Researcher: The target is a carboxypeptidase regulatory-like domain-containing protein from an Actinomycetes bacterium: MRKVSLALAAALFLVSGAQATPVASGLHGIVTRGPIVPVCVAEQPCTAPAKNTTLLFSRNGQVIARTKTDLAGRYHLRLRPGTYGVSLTTRLRIGRGLEPDHVGVRAGHYARFDFSIDTGIR

The starting nanobody, numbered sequentially along its chain, is: QVQLVESGGGLVQAGGSLRLSCAASGSTSSLAYIGWYRQAPGKERELVAAIIIVLDRIYYADSVKGRFTISRDNAKNTVYLQMNSLKPEDTAVYYCAAYSLSTGRRYWGQGTQVTVSS

Co-folded model of the target and the binder:
């Protein structure tokens, strides 16, 4: 019957148009930098957003993905499950740099994970 | 990018005075702090005095309280360290330092030598 063939063709169109993304895991969060002053007080902020900062995600010494923080220090990206090394685009930053230097991505999870950058200000 | 240039160091007798200057140029509109560190021979670098701009506070190390005064001339983008009643223990290289919120980087001057003879 031509009616069954038309329905199948329409169903194939709808399936193609509704196809989900192949990557269902990843990370989002905030990157902060601190201390921003050499003397911190408990009631005052000692950190600031790390804006316009590129994070590099690596596996087996190879950069697999990158993301850049916005003006509020927010980042997001999709990543396959696994453990990644995380670094900044330059190694010449003063202080201890990015912490932590690694992160785990779980299958089926788009998890919040925050980073901090030690400025070395004392 | 911020540039810091110190001046005013030298040799002075104990009990004397010196005034250090730190001229700041470049992207100076968003500094979180600006201040002075010193490093004496055989010692670690230590914070001496700072204007904590984001907290609207001034900090002095205990060893210099009452003898040193930090000030800022906003029109000249210059920070001063007035050092009175100098002691041989104040002998060090003095460094100006600042942190820019706009660049996300810490900046240092070249340092200026202060030598206090007994």
């Amino acid at each position: 019957m031509r009616k069954v063939s038309l329905a199948l063709a329409a169903a194939l169109f709808l399936v193609s148009g509704a196809q989900a993304t192949p990557v269902a895991s990843g990370l989002h969060g905030i990157v902060t930098r601190g201390p921003i002053v050499p003397v911190c007080v408990a009631e005052q902020p000692c950190t600031a957003p790390a804006k316009n900062t590129t994070l590099l995600f690596s596996r087996n010494g190879q950069v697999i993905a990158r993301t850049k923080t916005d003006l509020a220090g927010r980042y997001h990206l999709r990543l396959r499950p696994g453990t990644y090394g995380v670094s900044l685009t330059t190694r010449l930053r003063i202080g201890r740099g990015l912490e932590p230097d690694h992160v785990g991505v779980r299958a089926g999870h788009y998890a919040r994970f925050d980073f901090s950058i030690d400025t070395g200000i004392r | 990018q911020v540039q810091l240039v110190e001046s005013g160091g030298g040799l002075v007798q104990a009990g004397g005075s010196l005034r250090l200057s730190c001229a700041a140029s470049g992207s100076t509109s968003s500094l979180a702090y600006i201040g002075w560190y010193r490093q004496a021979p055989g010692k670690e670098r230590e914070l001496v005095a700072a204007i904590i701009i984001v907290l609207d506070r001034i900090y002095y190390a205990d060893s210099v309280k009452g003898r040193f005064t930090i000030s800022r001339d906003n029109a000249k983008n210059t920070v001063y360290l007035q050092m009175n009643s100098l002691k041989p223990e104040d002998t060090a290289v003095y460094y100006c330092a600042a942190y820019s919120l706009s660049t996300g980087r810490r900046y240092w001057g070249q340092g200026t030598q202060v030598t206090v003879s007994s």

Modeller: All structures and binding outcomes here come from computed models of the complex, not from measurements.

Researcher: What happens if the binder takes S to D at position 30, Y to R at 99 and R to M at 106?

Modeller: Computed binding goes down sharply. In CDR3, Y99 originally hydrogen-bonds to target R33 and lies against I36, T119 and I121, while R106 bonds to the backbone of target G120. Position 30 has no steady contact. Putting a charge beside those isoleucines may be costly, but the variant has no reliable pose to check.

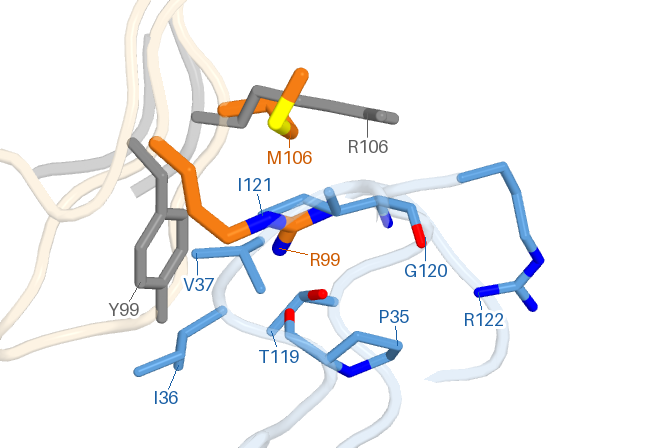
Y to R at 99 and R to M at 106, overlaid on the earlier pose near target I36, G120 and I121, with old side chains gray, new ones orange and target residues blue. Dashes in these pictures mark polar contacts in a single prediction; only those that persist from model to model count as bonds in the text.

Researcher: And L to F at position 55, Y to W at 59 and L to I at 101?

Modeller: The modelled interaction is about as strong, but the binder sits differently. Position 55, in CDR2, leaves target V41 and Q44 for R33, I36, T119 and I121. W59 trades target V39 for V37 and Q44, and position 101 moves from target R33 and I36 to R93. The starting design stays.

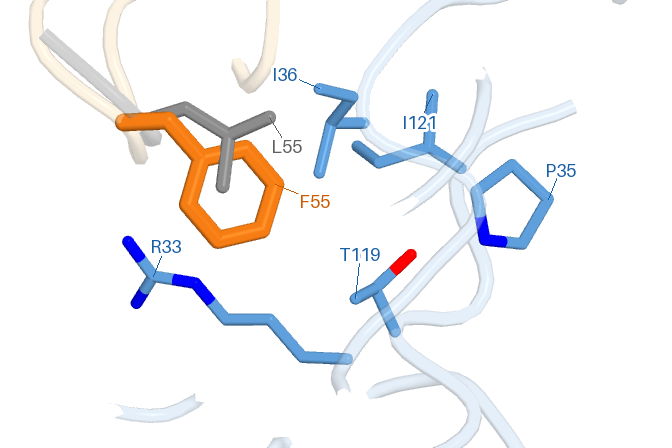
L to F at 55 near target R33, I36 and I121, with the old binder overlaid on the new pose.

Researcher: What about Y to W at position 33 alone?

Modeller: That variant is less likely to bind, by the model. Y33, in CDR1, rests on target V37, P38 and I121. Tryptophan's double ring may be too bulky for this hydrophobic patch, though its placement is uncertain.

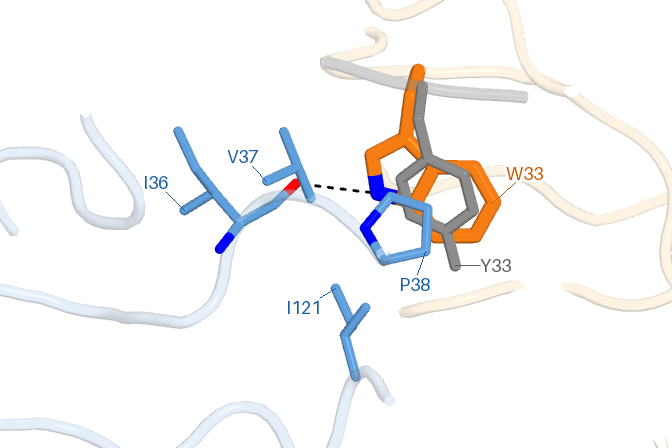
Y to W at 33, beside target V37, P38 and I121.

Researcher: Suppose we make Y to R at position 33, Y to M at 59 and Y to K at 99.

Modeller: The modelled interaction gets much weaker, with no dependable pose. The binder gives up rings that cover target V37, P38, V39, I36 and I121. Two replacements are charged and probably suit that nonpolar surface poorly, but their effects can't be separated.

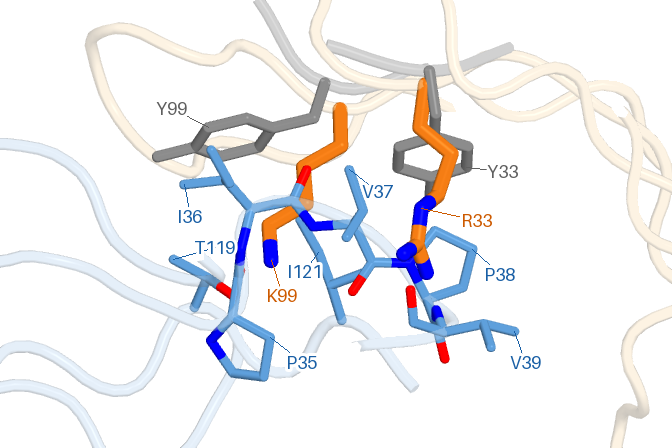
Y to R at 33 and Y to K at 99, overlaid on the earlier pose near target I36, V37, P38 and I121.

Researcher: How about Y to W at position 99, G to E at 104 and R to L at 106?

Modeller: It is far inferior by the score. Y99's hydroxyl goes, as does the side chain bonding to target G120. Glutamate at 104, where glycine grazes target R33, could in principle pair with that arginine, but no trustworthy pose emerges to show it.

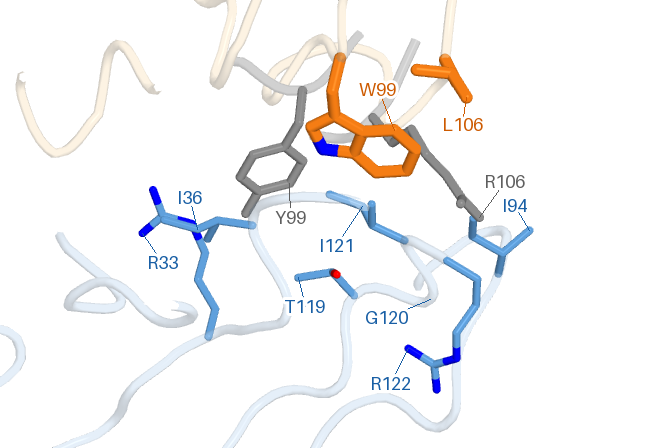
Y to W at 99 and R to L at 106, near target R33, I36, G120 and I121.

Researcher: What do Y to L at position 99, L to Y at 101 and G to Y at 104 do?

Modeller: Computed binding goes down, and the pose is uncertain. All three positions originally lie near target R33. Leucine at 99 cannot keep tyrosine's side-chain hydrogen bond, and the added rings might crowd the loop.

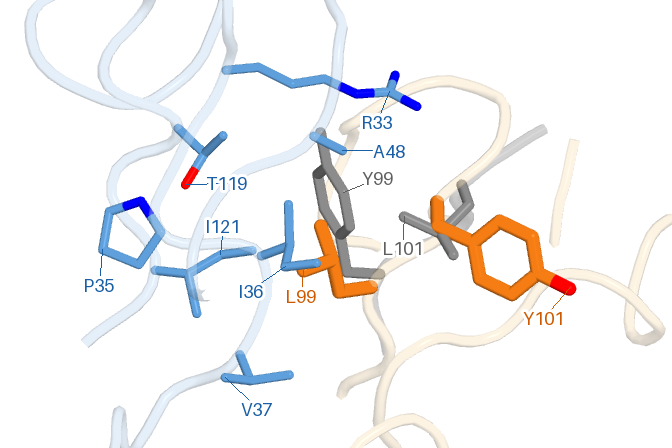
Y to L at 99 and L to Y at 101, overlaid on the earlier pose near target R33, I36 and I121.

Researcher: What about I to Y at position 52, L to I at 55 and R to N at 106?

Modeller: The modelled interaction gets much stronger, making this the best design so far. Y52, in CDR2, keeps isoleucine's contacts with target V37 and P38, extends to V39 and V41, and hydrogen-bonds to the V39 backbone. I55 retains only target Q44. N106 bonds to the backbone of target T119 instead of G120 and touches I94 and I121. Binder R57 also gains a salt bridge with target E43. Tyrosine's reach looks useful, but the mutations share the credit.

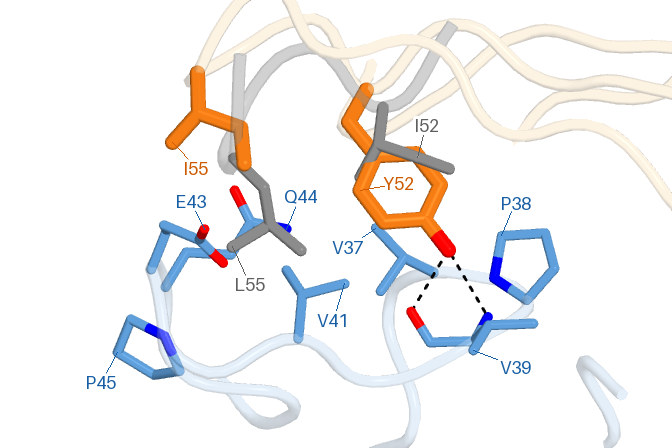
I to Y at 52 and L to I at 55, beside target V37, P38, V39, V41 and Q44.

Researcher: From there, what about Y to T at position 99, S to Q at 100 and N to L at 106?

Modeller: This is much less likely to bind, by the model. T99 bonds to the backbone of target I36 but loses T119 and I121. Q100 finds no steady partner, and L106 keeps only target I121. Binder L101 and Y59 also lose contacts, while others appear, so losing the ring at 99 may shift the wider interface.

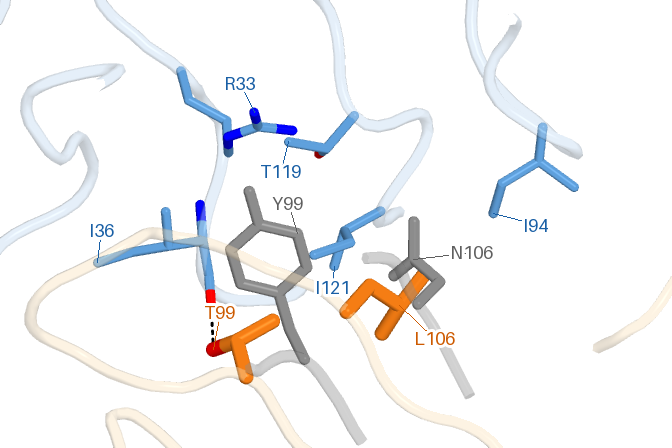
Y to T at 99 and N to L at 106, near target I36, T119 and I121.

Researcher: And Y to I at position 52, T to S at 103 and N to R at 106?

Modeller: Computed binding falls steeply. Positions 52 and 106 return to their starting residues and contacts, and the salt bridge to target E43 disappears. Position 103 only brushes target R33 either way. Since I55 remains, it probably doesn't explain the earlier gain alone.

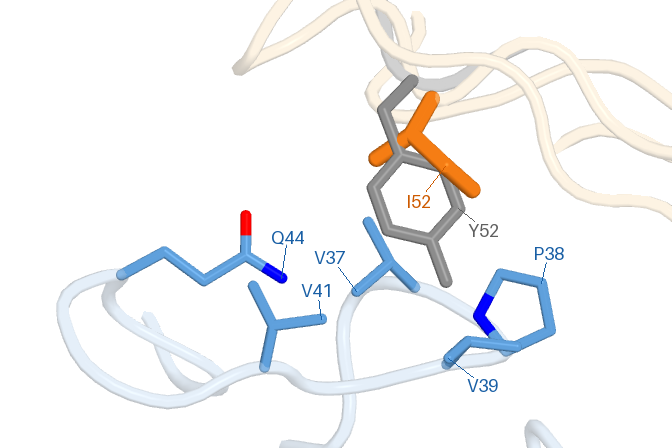
Y to I at 52, beside target V37, P38, V39 and V41.

Researcher: What follows from Y to H at position 52, S to R at 100 and G to R at 104?

Modeller: The variant is far inferior by the score and has no convincing pose. Histidine may be too short to reach the backbone of target V39, and both new arginines replace residues near target R33, where like charges could repel.

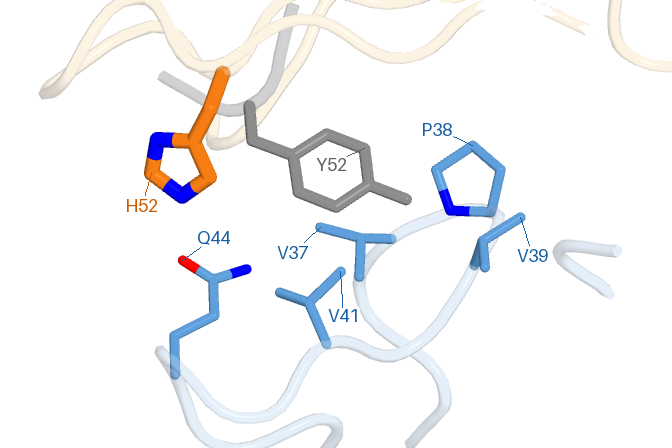
Y to H at 52, overlaid on the earlier pose near target V37, P38, V39 and V41.

Researcher: How about Y to F at position 33, Y to H at 99 and G to Q at 104?

Modeller: Computed binding goes up, and this becomes the best design so far. F33 still covers target V37, P38 and I121, suggesting the hydroxyl is dispensable. H99 keeps target I36 and I121 and restores a hydrogen bond to R33. Unlike glycine, Q104 lies along target R33 and K51, bonding to R33 and the K51 backbone. These polar links plausibly outweigh some lost packing at binder positions 52, 101 and 106, though no mutation is isolated.

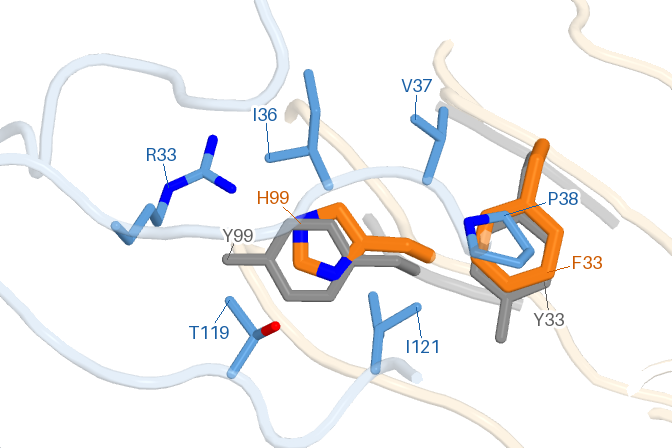
Y to H at 99 and Y to F at 33, near target R33, I36, V37, P38 and I121.

Researcher: What about Y to F at position 52, L to I at 101 and S to K at 102?

Modeller: The modelled interaction weakens. F52 touches target P38, V39 and V41 but has no hydroxyl for the V39 backbone, a possible cause. I101 gains a backbone bond to target R33, and K102, like serine, only skims target K51. Framework residue Y37 loses target P38.

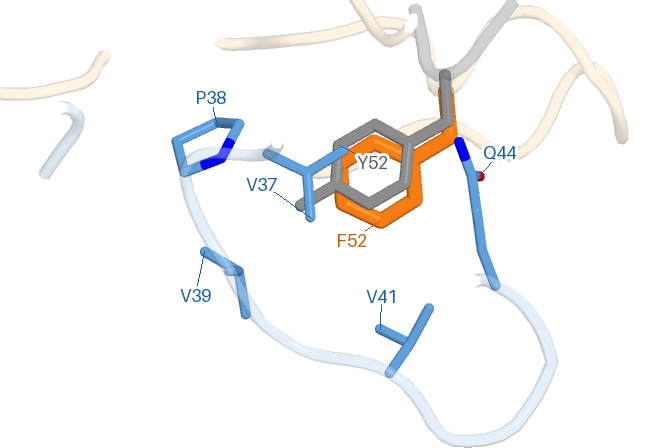
Y to F at 52, beside target P38, V39 and V41.

Researcher: And S to D at position 102 by itself?

Modeller: Computed binding is essentially unchanged, so serine stays. Both residues make only glancing contact with target K51. An opposite charge nearby seems to add little without a salt bridge.

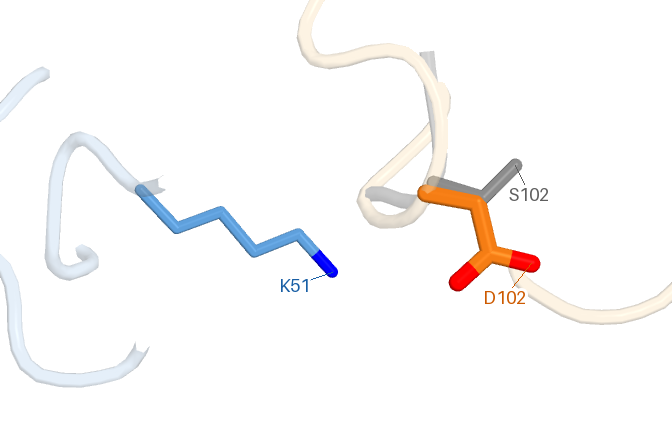
S to D at 102, near target K51.

Researcher: What of Y to I at position 52, Y to Q at 59 and L to V at 101?

Modeller: By the model, binding is much less likely. I52 touches only target Q44, losing V37, P38, V41 and the backbone bond. Q59 still meets target V39, and position 101 remains marginal, so suspicion falls mainly on 52.

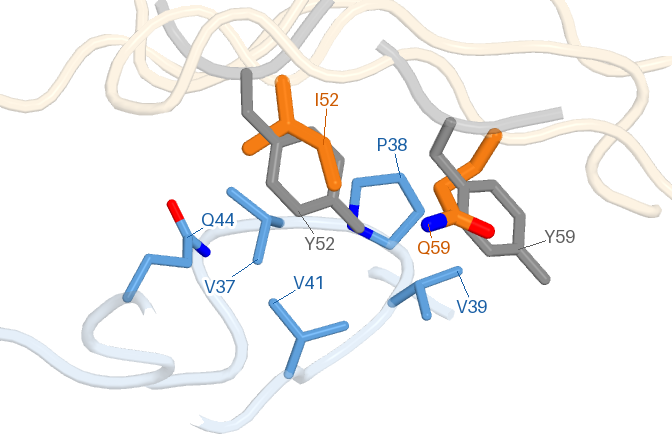
Y to I at 52 and Y to Q at 59, near target V37, P38, V39, V41 and Q44.

Researcher: How do R to Y at position 57, S to D at 100 and N to M at 106 fare?

Modeller: They come out about level by the score, and aren't kept. Y57 exchanges the salt bridge with target E43 for packing on V41, and D100 has no steady partner. M106 keeps target I121 without the T119 bond, while binder H99 and L101 gain contacts with target I36. Gains and losses may cancel.

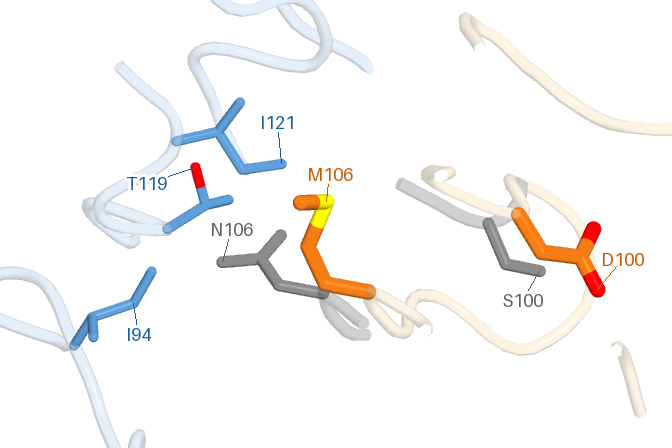
N to M at 106 and S to D at 100, with target I94, T119 and I121.

Researcher: What about Y to F at position 52, Y to I at 59 and L to V at 101?

Modeller: Computed binding drops. F52 spreads across target V37, P38, V39, V41 and Q44, I59 keeps V39, and V101 remains peripheral. Broad packing apparently doesn't replace the hydrogen bond at 52, although the other mutations may contribute.

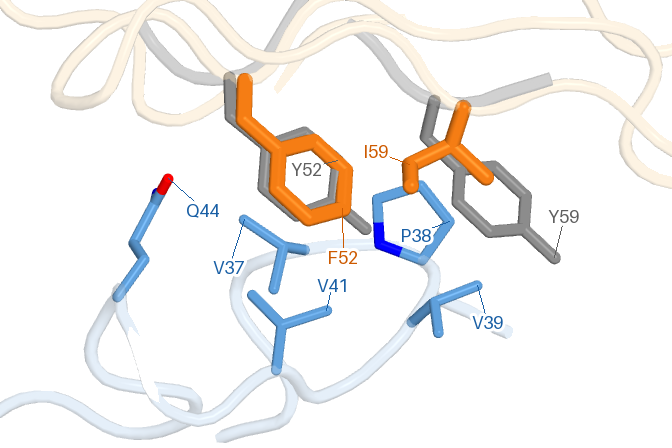
Y to F at 52 and Y to I at 59, near target V37, P38, V39, V41 and Q44.

Researcher: And N to L at position 106 alone?

Modeller: This is superior by the score and becomes the best design so far. Leucine gives up the bond to target T119 but stays against I121, a natural hydrophobic partner. Binder H99 gains a bond to the backbone of target I36, and Q104 now bonds to target R33 through its own backbone. The earlier losses involving L106 may therefore reflect the accompanying mutations, which both times changed position 99.

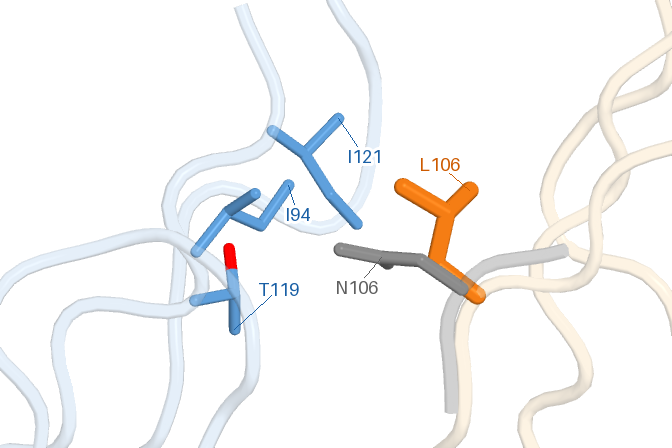
N to L at 106, near target I94, T119 and I121.

Researcher: What happens with Y to I at position 52, L to Y at 101 and L to M at 106?

Modeller: The modelled interaction becomes much weaker. I52 keeps target V37 and P38 but loses V41 and the V39 backbone bond. Y101 leaves target I36 and hardly reaches K51, while M106 still meets I121. Every variant that removes Y52 does worse, although always alongside other mutations.

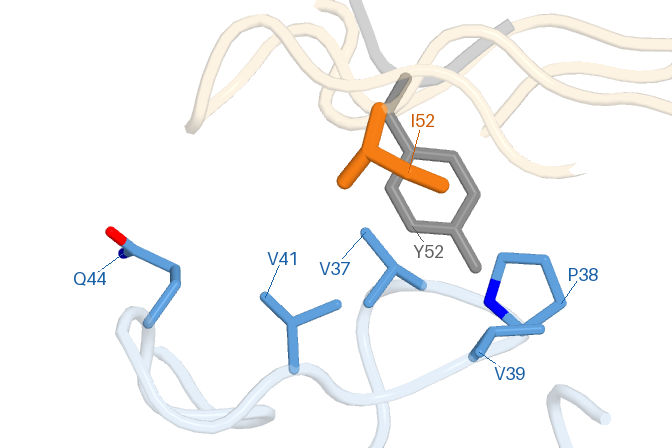
Y to I at 52, with target V37, P38, V39 and V41.

Researcher: Which design is best overall?

Modeller: The one carrying F33, Y52, I55, H99, Q104 and L106. Its predicted interface is confident, and it is far superior to the start by the score: QVQLVESGGGLVQAGGSLRLSCAASGSTSSLAFIGWYRQAPGKERELVAAIYIVIDRIYYADSVKGRFTISRDNAKNTVYLQMNSLKPEDTAVYYCAAHSLSTQRLYWGQGTQVTVSS

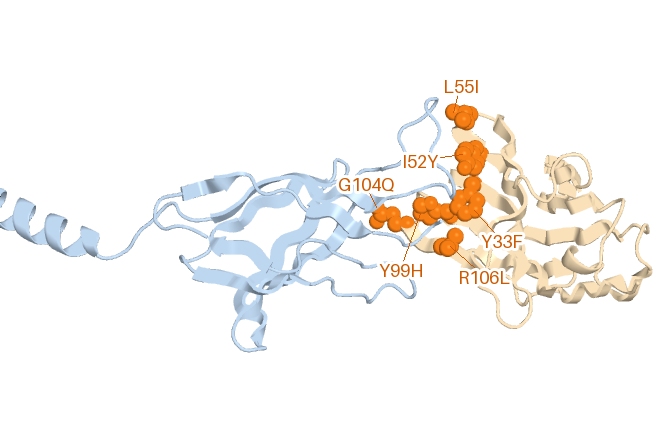
The final complex, with the target pale blue, the binder pale orange and side chains that differ from the start as orange spheres.

Researcher: So what does this target want from a binder?

Modeller: The predictions favor hydrophobic cover for the target's I36 to V41 loop and I121, with hydrogen bonds alongside. On the binder, that means tyrosine at 52 to pack and reach the target's V39 backbone, a single aromatic ring at 33, and leucine at 106 against target I121. Histidine at 99 and glutamine at 104, favored as part of a group, engage target R33 and also I36 and K51, respectively. Binder Y37, L47, Y59 and L101 add packing, while R57's salt bridge with target E43 seems replaceable.

The predictions discourage tryptophan at 33 and, with less certainty because those mutations came in groups, replacing Y52, putting arginine or lysine at 33 or 99, and adding arginines near target R33.